# Shaping a minibinder for a Methanopyri protein

A lone tryptophan sits in one of the helices at this binding site, which also takes in a stretch of strand and the target's N-terminal tail. The target is a predicted metal-binding protein from Methanopyri, and the binder is a 69-residue minibinder. All structures and binding outcomes here are computed estimates, and none has been measured.

Target sequence: MPKLNQRGLVELRRELERRLVELLGKPVHVMQLTIFALPCGCVGASLEVRNIVREDAEVFRDHLRDLLREMVKWTLGKEPDLYYARLTPSGYDVVSLTGRVACDECEKNFKGAADVLPL

Starting binder: DETFIQFSFKKYKKQYPDGIVVLRIRFNPDGDDDDENGVTATLFVIDPNGNEIKISDKEIEAAYREWAA

Structure prediction before any mutation:
Amino acid sequence: MPKLNQRGLVELRRELERRLVELLGKPVHVMQLTIFALPCGCVGASLEVRNIVREDAEVFRDHLRDLLREMVKWTLGKEPDLYYARLTPSGYDVVSLTGRVACDECEKNFKGAADVLPL
Amino acid sequence: DETFIQFSFKKYKKQYPDGIVVLRIRFNPDGDDDDENGVTATLFVIDPNGNEIKISDKEIEAAYREWAA
């Protein structure tokens, strides 16, 4: 019995991973997908990833934004308006890629964070 | 046309208006993740105190039947 459309989520992960590998030309792994809704009304989805670095996200910013837009549309049926990568404390590795339908307050909170790279 | 994920988020946001509704899907790392056996999915709410309130498998199944009806 499908509890949360787990088959569909596995196929989504495989497709997103395939697109990331094709885009970046190296082995990339998607470890986790998180879908969230905040009390303020923000909703979004995030990919926890391995083997993506800051330069990858800077060079391929527009393609990553498109990929995240499709992910959020698939999972939540919404058009995200905020896209970002979260970095390790060193600023070198990308930990996650996020697309979000954000309220004004949540957009503001990303401006001062050293570990957030806007996409 | 509303997916089950969208429906369940609306449902639990209404029940827990001050909470963060989260669906976390972890994938097996080594590429032998076939089917639903290769994934662990958890639906939960983080309350204002930071406590995780897991939505049980039975509760998810009941919500799924409600959505599909």
């Amino acid at each position: 019995m499908p509890k949360l459309n787990q088959r569909g989520l596995v196929e989504l992960r495989r497709e997103l991973e395939r697109r990331l590998v094709e885009l970046l030309g190296k082995p990339v792994h998607v470890m986790q997908l998180t879908i969230f809704a905040l009390p303020c009304g923000c909703v979004g989805a995030s990919l926890e990833v391995r083997n993506i670095v800051r330069e990858d996200a800077e060079v391929f910013r527009d393609h990553l934004r498109d990929l995240l837009r499709e992910m959020v549309k698939w999972t939540l049926g919404k058009e995200p308006d905020l896209y970002y990568a979260r970095l390790t404390p060193s600023g070198y590795d990308v930990v996650s890629l996020t697309g979000r339908v954000a309220c004004d307050e949540c957009e503001k909170n990303f401006k001062g964070a050293a570990d957030v790279l806007p996409l | 046309d509303e997916t089950f994920i969208q429906f369940s988020f609306k449902k639990y946001k209404k029940q827990y208006p001050d909470g963060i509704v989260v669906l976390r899907i972890r994938f097996n790392p080594d590429g032998d993740d076939d089917d639903e056996n290769g994934v662990t999915a958890t639906l939960f709410v983080i309350d204002p105190n930071g406590n995780e309130i897991k939505i049980s498998d039975k509760e998810i199944e009941a919500a799924y039947r409600e959505w599909a009806a």

In the starting model, the binder's first strand pairs with the target's strand: Val21, Leu23, Ile25 and Phe27 make backbone hydrogen bonds to target Ala37, Ile35, Leu33 and Met31, respectively. Each variant is compared with the parent, the best design so far, and its changes are kept only if it does better.

## The first helix and its neighbours

Is predicted binding better with arginine in place of the binder's Gln6 and threonine in place of Ile25? No, it is worse. Arg6 rests against target Leu76 and Gly77 but loses glutamine's hydrogen bond to the Leu76 backbone. Thr25 keeps the strand pairing but gives up packing against target Leu9 and Leu33. The binder also shifts, and neither change can be blamed alone.

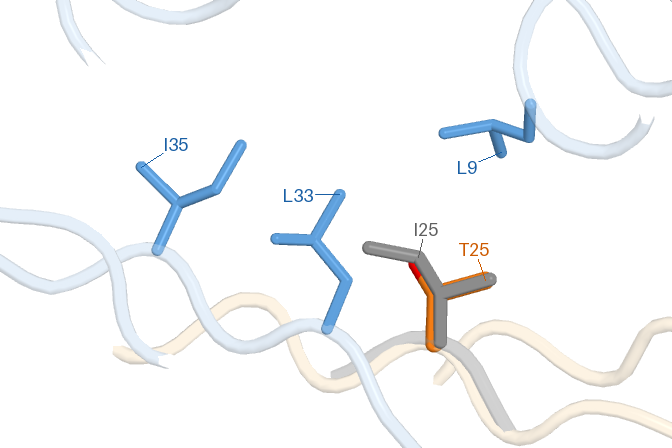
Threonine (orange) in place of Ile25 (gray), with target Leu9, Leu33 and Ile35 in blue. Dashes in these pictures mark polar contacts in a single prediction; some don't hold up in repeat predictions, and the text doesn't count them.

Better, worse or a tie: serine in place of Phe4, with glutamate in place of Ile60? Worse, by prediction. The small serine loses the first helix's contact with target Leu4, a plausible cost. Position 60, in the second helix, has no lasting target contact before or after, though an indirect effect is possible.

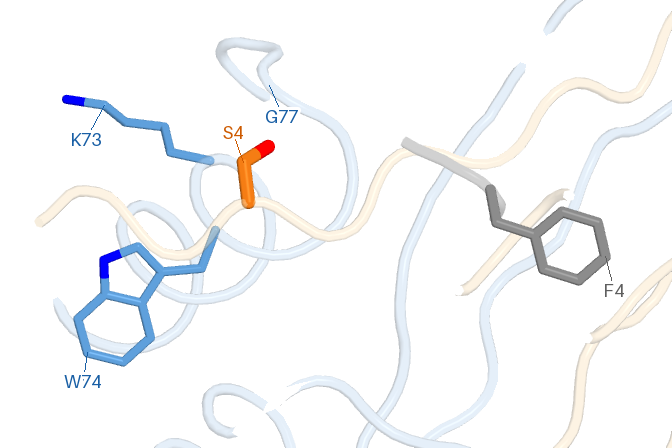
Serine in place of Phe4, the parent overlaid on the new pose, with target Lys73, Trp74 and Gly77.

With phenylalanine in place of Glu2 and proline in place of Ala41, does binding go down? No, it is predicted to hold steady. Unlike glutamate, Phe2 reaches target Trp74 and Thr75, while Pro41, in a loop, meets target Met1 and Leu4. The binder's Phe4 lets go of that leucine, perhaps offsetting the gains.

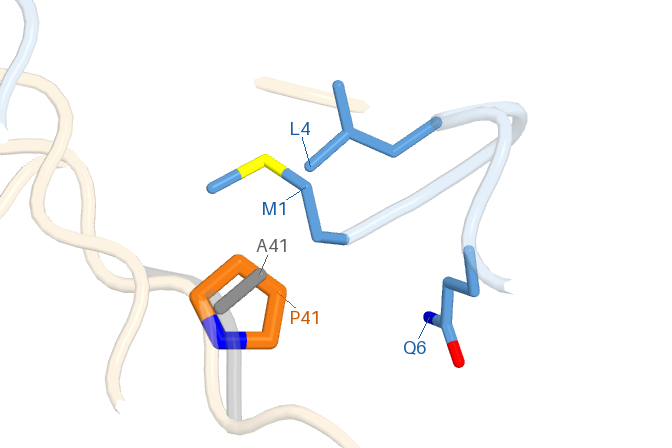
Proline in place of Ala41, with target Met1, Leu4 and Gln6.

Does binding improve with phenylalanine in place of Glu2 and threonine in place of Ile25? Yes, in the model, and this becomes the parent. Phe2 lies against target Gly8, Leu9, Trp74 and Thr75, spanning two helices. Thr25 keeps its backbone bond and still touches target Leu9. Neither change brings a gain with its earlier partner, so the benefit may depend on the combination.

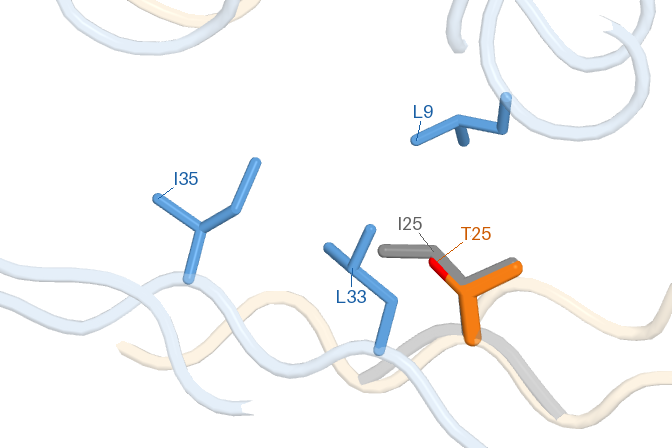
Threonine in place of Ile25, with target Leu9, Leu33 and Ile35.

## Around the target's tail and helices

Is proline in place of Ala41, on its own, better, worse or a tie? Better, the prediction says, and Pro41 joins Phe2 and Thr25 in the parent. Alanine touches only target Leu4, whereas proline also reaches target Gln6 and Leu9. Its ring offers more nonpolar surface and may steady the loop.

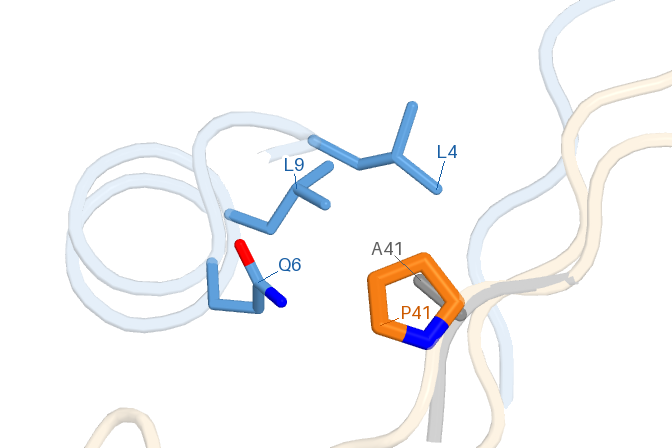
Proline in place of Ala41, with target Leu4, Gln6 and Leu9.

If glutamate returns in place of Phe2, does predicted binding fall? No, it holds steady. All the ring's contacts vanish, but the binder's Leu23 picks up target Leu4, and its Phe27 picks up target Leu9 and Val10. These may compensate; either way, this parent can do without the ring.

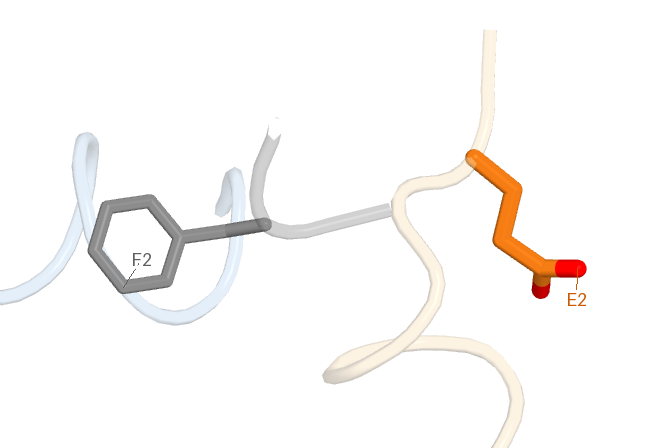
Glutamate in place of Phe2, the parent overlaid on the new pose, with no target residue near enough to draw.

Is binding better with arginine in place of the binder's Gln6, or not? Not better; the prediction is unchanged. Arginine keeps the contacts with target Thr75 and Leu76 and adds a hydrogen bond to the target's Trp74 backbone. Either side chain can donate to backbone carbonyls, which may explain the tolerance in this parent.

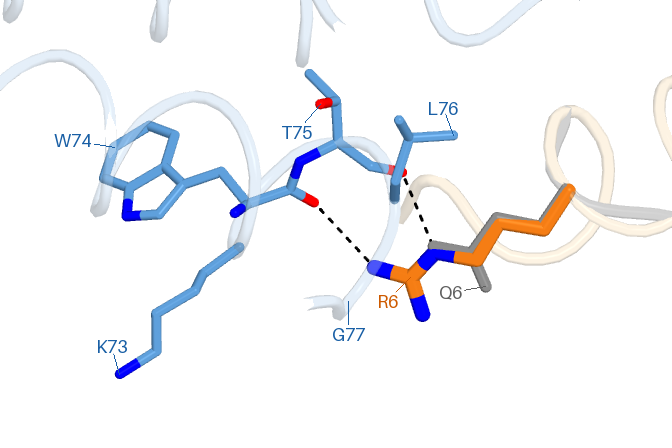
Arginine in place of Gln6, with target Lys73 through Gly77.

## Along the target's strand

How does valine in place of Pro29 rate: better, worse or a tie? A computed tie. Both side chains lean on target Met31 from the loop after the binder's first strand, suggesting that either small nonpolar group serves.

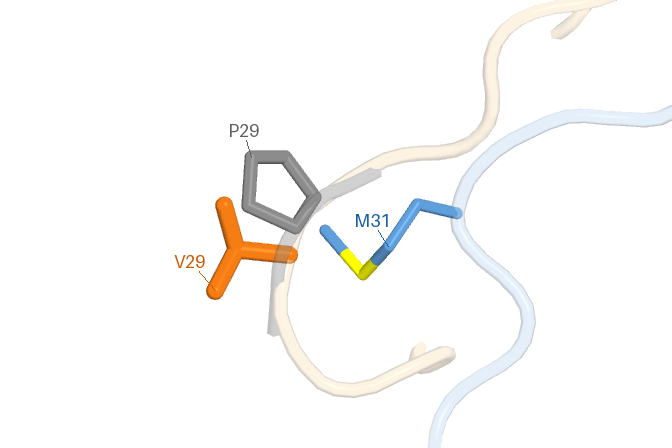
Valine in place of Pro29, with target Met31.

Does binding drop with isoleucine in place of Phe9? No, it is expected to stay level. From the first helix, phenylalanine covers target Ile35, Phe36 and Ala37, while isoleucine reaches only the first. New contacts from the binder's Val22 and Arg24 to target Thr34 may make up the difference.

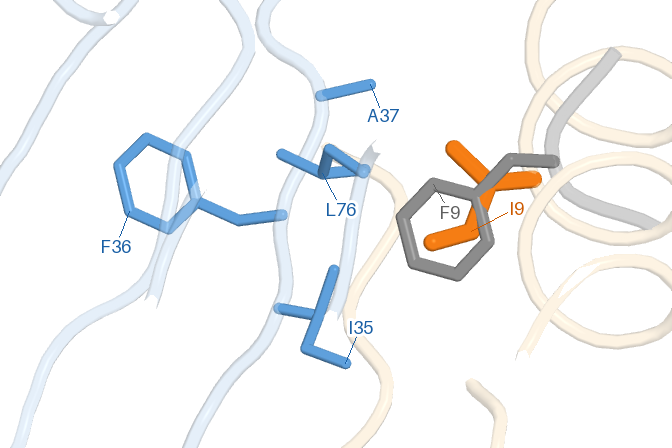
Isoleucine in place of Phe9, with target Ile35, Phe36, Ala37 and Leu76.

Is predicted binding better with tyrosine in place of Leu23? No, it is worse. Tyrosine retains the pairing and packing with target Ile35, reaches target Leu9 and hydrogen-bonds to the target's Leu4 backbone. These contacts do not explain the decline, though the larger ring may fit the strand interface less comfortably.

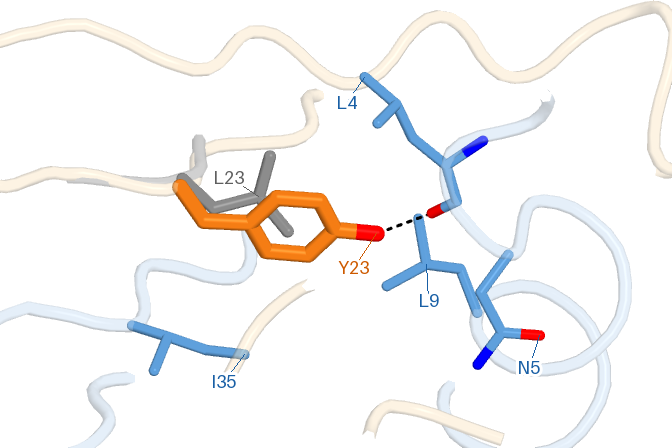
Tyrosine in place of Leu23, with target Leu4, Asn5, Leu9 and Ile35.

Better, worse or a tie: glutamine in place of Lys13, with isoleucine in place of Thr25? Far worse, by prediction. Lys13, in the first helix, hydrogen-bonds to the backbones of target Leu38 and Pro39, and glutamine keeps only the former bond. Ile25 regains packing against target Leu9 and Leu33, while the binder's Phe2 loses Leu9. The lost bond or competition for that leucine could be responsible.

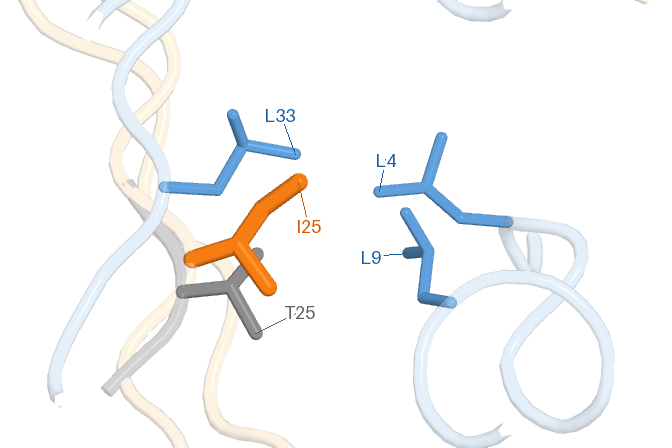
Isoleucine in place of Thr25, with target Leu4, Leu9 and Leu33.

## The binder's N-terminus and loops

With leucine in place of Phe2, does binding go down? Yes, it drops in the model. Leucine holds none of the ring's contacts with target Gly8, Leu9, Trp74 and Thr75. Glutamate loses them too without penalty, so that alone is no explanation. Perhaps a side chain left facing water is better charged than greasy.

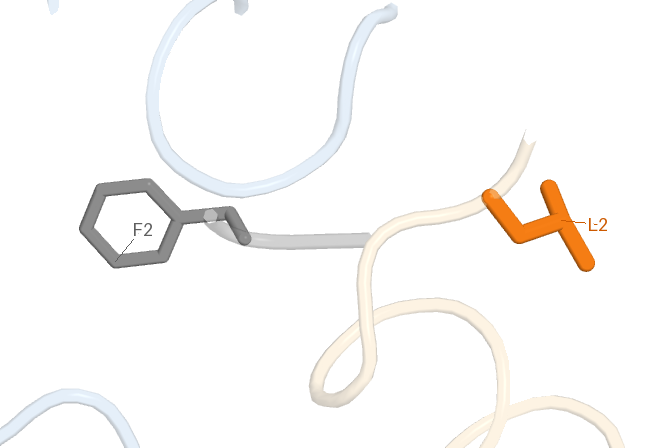
Leucine in place of Phe2, the parent overlaid on the new pose, with no target residue within drawing range.

Does binding improve with lysine in place of Asp1 and valine in place of Pro29? No, it is predicted to worsen. Residue 1 keeps its backbone bond to target Asn5, and Val29 still touches target Met31, but the binder's Phe4 and Ile5 lose target Leu4. Since valine alone ties, suspicion falls on lysine or the combination. Positive charge generally suits the start of a helix poorly.

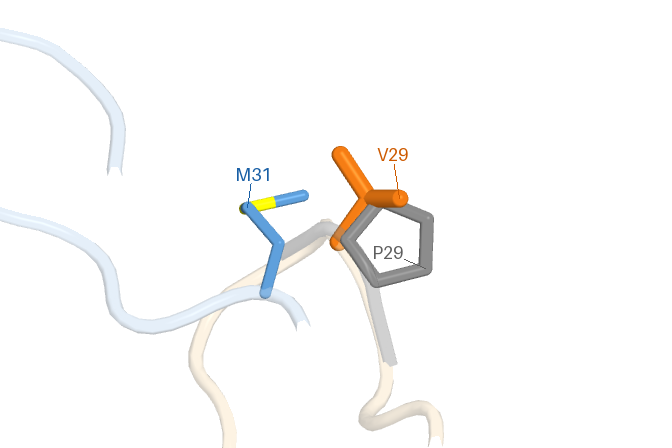
Valine in place of Pro29, beside target Met31.

Is histidine in place of Gly19 better, worse or a tie? A predicted tie. In the loop before the first strand, glycine only grazes target Ala37, Leu38 and Pro39. Histidine likewise just brushes target Ala37 and Pro39, apparently finding little to hold.

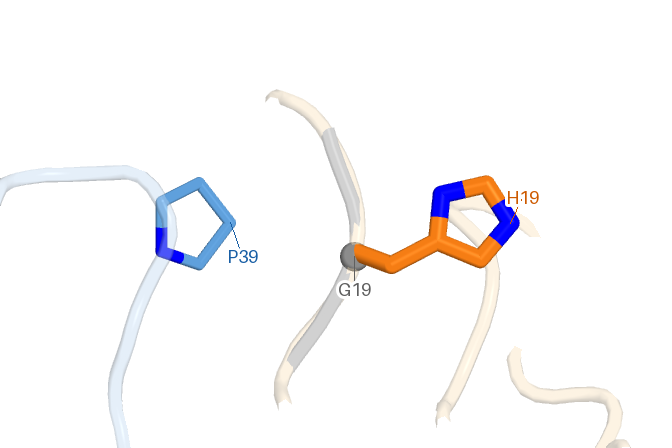
Histidine in place of Gly19, with target Pro39.

## The binder's pairing strand

Does binding fall with aspartate in place of Leu23 and isoleucine in place of Pro29? Yes, predicted binding falls sharply. Asp23 keeps the backbone pairing and bonds to target Asn5, but no longer packs against target Ile35. Ile29 preserves the contact with target Met31. A charge in nonpolar surroundings is the likelier cause, although neither change is tested alone.

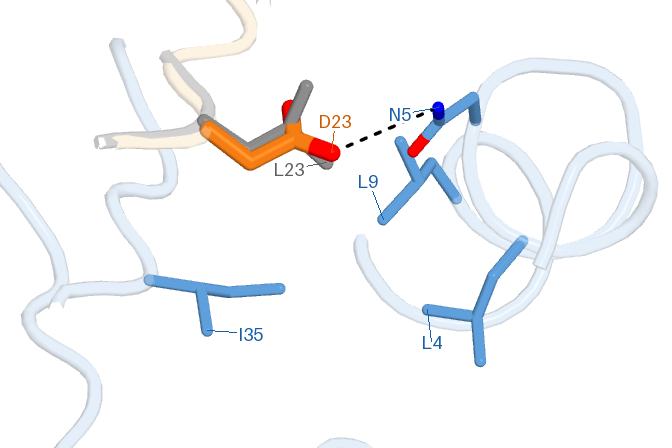
Aspartate in place of Leu23, with target Leu4, Asn5, Leu9 and Ile35.

Is binding better with isoleucine in place of Gly19 and methionine in place of Val21? No, it is computed to be far worse. In the parent, Val21 pairs with target Ala37. The variant cannot be placed reliably on the target, so there are no new contacts to interpret. Branched isoleucine might strain the loop, or methionine might unsettle the strand.

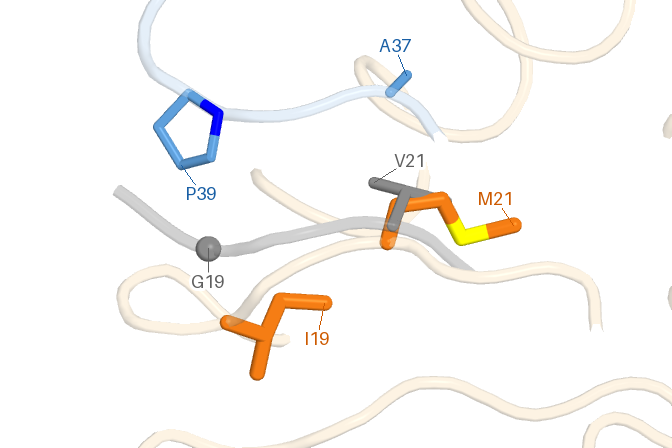
Methionine in place of Val21 and isoleucine in place of Gly19, with target Ala37 and Pro39.

Better, worse or a tie: methionine in place of Phe4, with isoleucine in place of Phe27? Far worse, in the prediction. Met4 still touches target Leu4. Ile27 keeps its contacts with target Arg13 and Met31, including the backbone bond, but loses target Gln32 and Leu33. That points to the missing ring at 27, without clearing methionine.

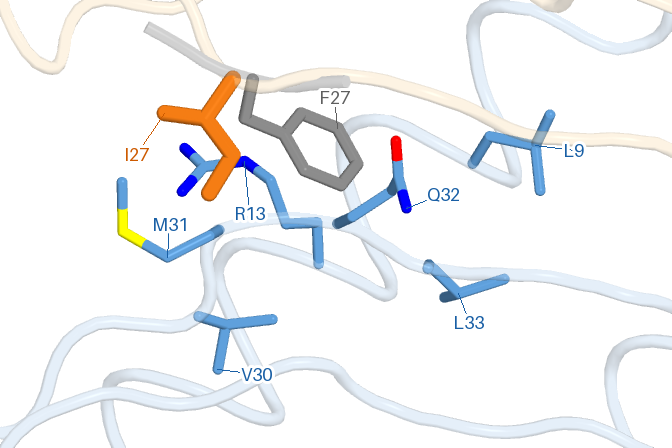
Isoleucine in place of Phe27, with target Leu9, Arg13 and Val30 through Leu33.

## The whole interface

The best design carries phenylalanine in place of Glu2, threonine in place of Ile25 and proline in place of Ala41. It is predicted to bind far better than the start, and its interface is modelled with confidence.

Final binder: DFTFIQFSFKKYKKQYPDGIVVLRTRFNPDGDDDDENGVTPTLFVIDPNGNEIKISDKEIEAAYREWAA

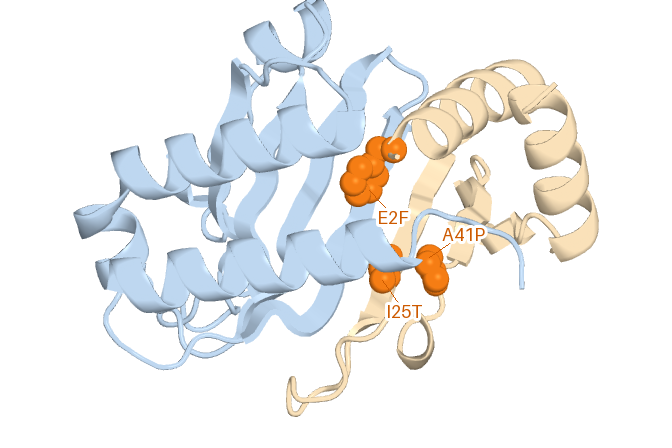
The final complex, target pale blue and binder pale orange, with the changed side chains Phe2, Thr25 and Pro41 as orange spheres.

What does this target want from a binder? The predictions favor a strand that pairs through positions 21, 23, 25 and 27, with a medium-sized nonpolar side chain, leucine, at 23. Variants with two changes give less direct support for valine at 21, threonine at 25 and an aromatic ring at 27.

Around the strand, they favor proline at 41 against the target's tail and adjoining helix, the only gain traced to a single change, seen alongside Phe2 and Thr25. Asp1 and Lys13 appear worth keeping. Position 2 accepts phenylalanine or glutamate, and Arg6, Ile9, His19 and Val29 are each tolerated.

The predictions argue against leucine at 2, tyrosine and probably aspartate at 23, and isoleucine at 19 combined with methionine at 21. They seem to reward side chains that suit their neighbours more than ones that simply add contacts.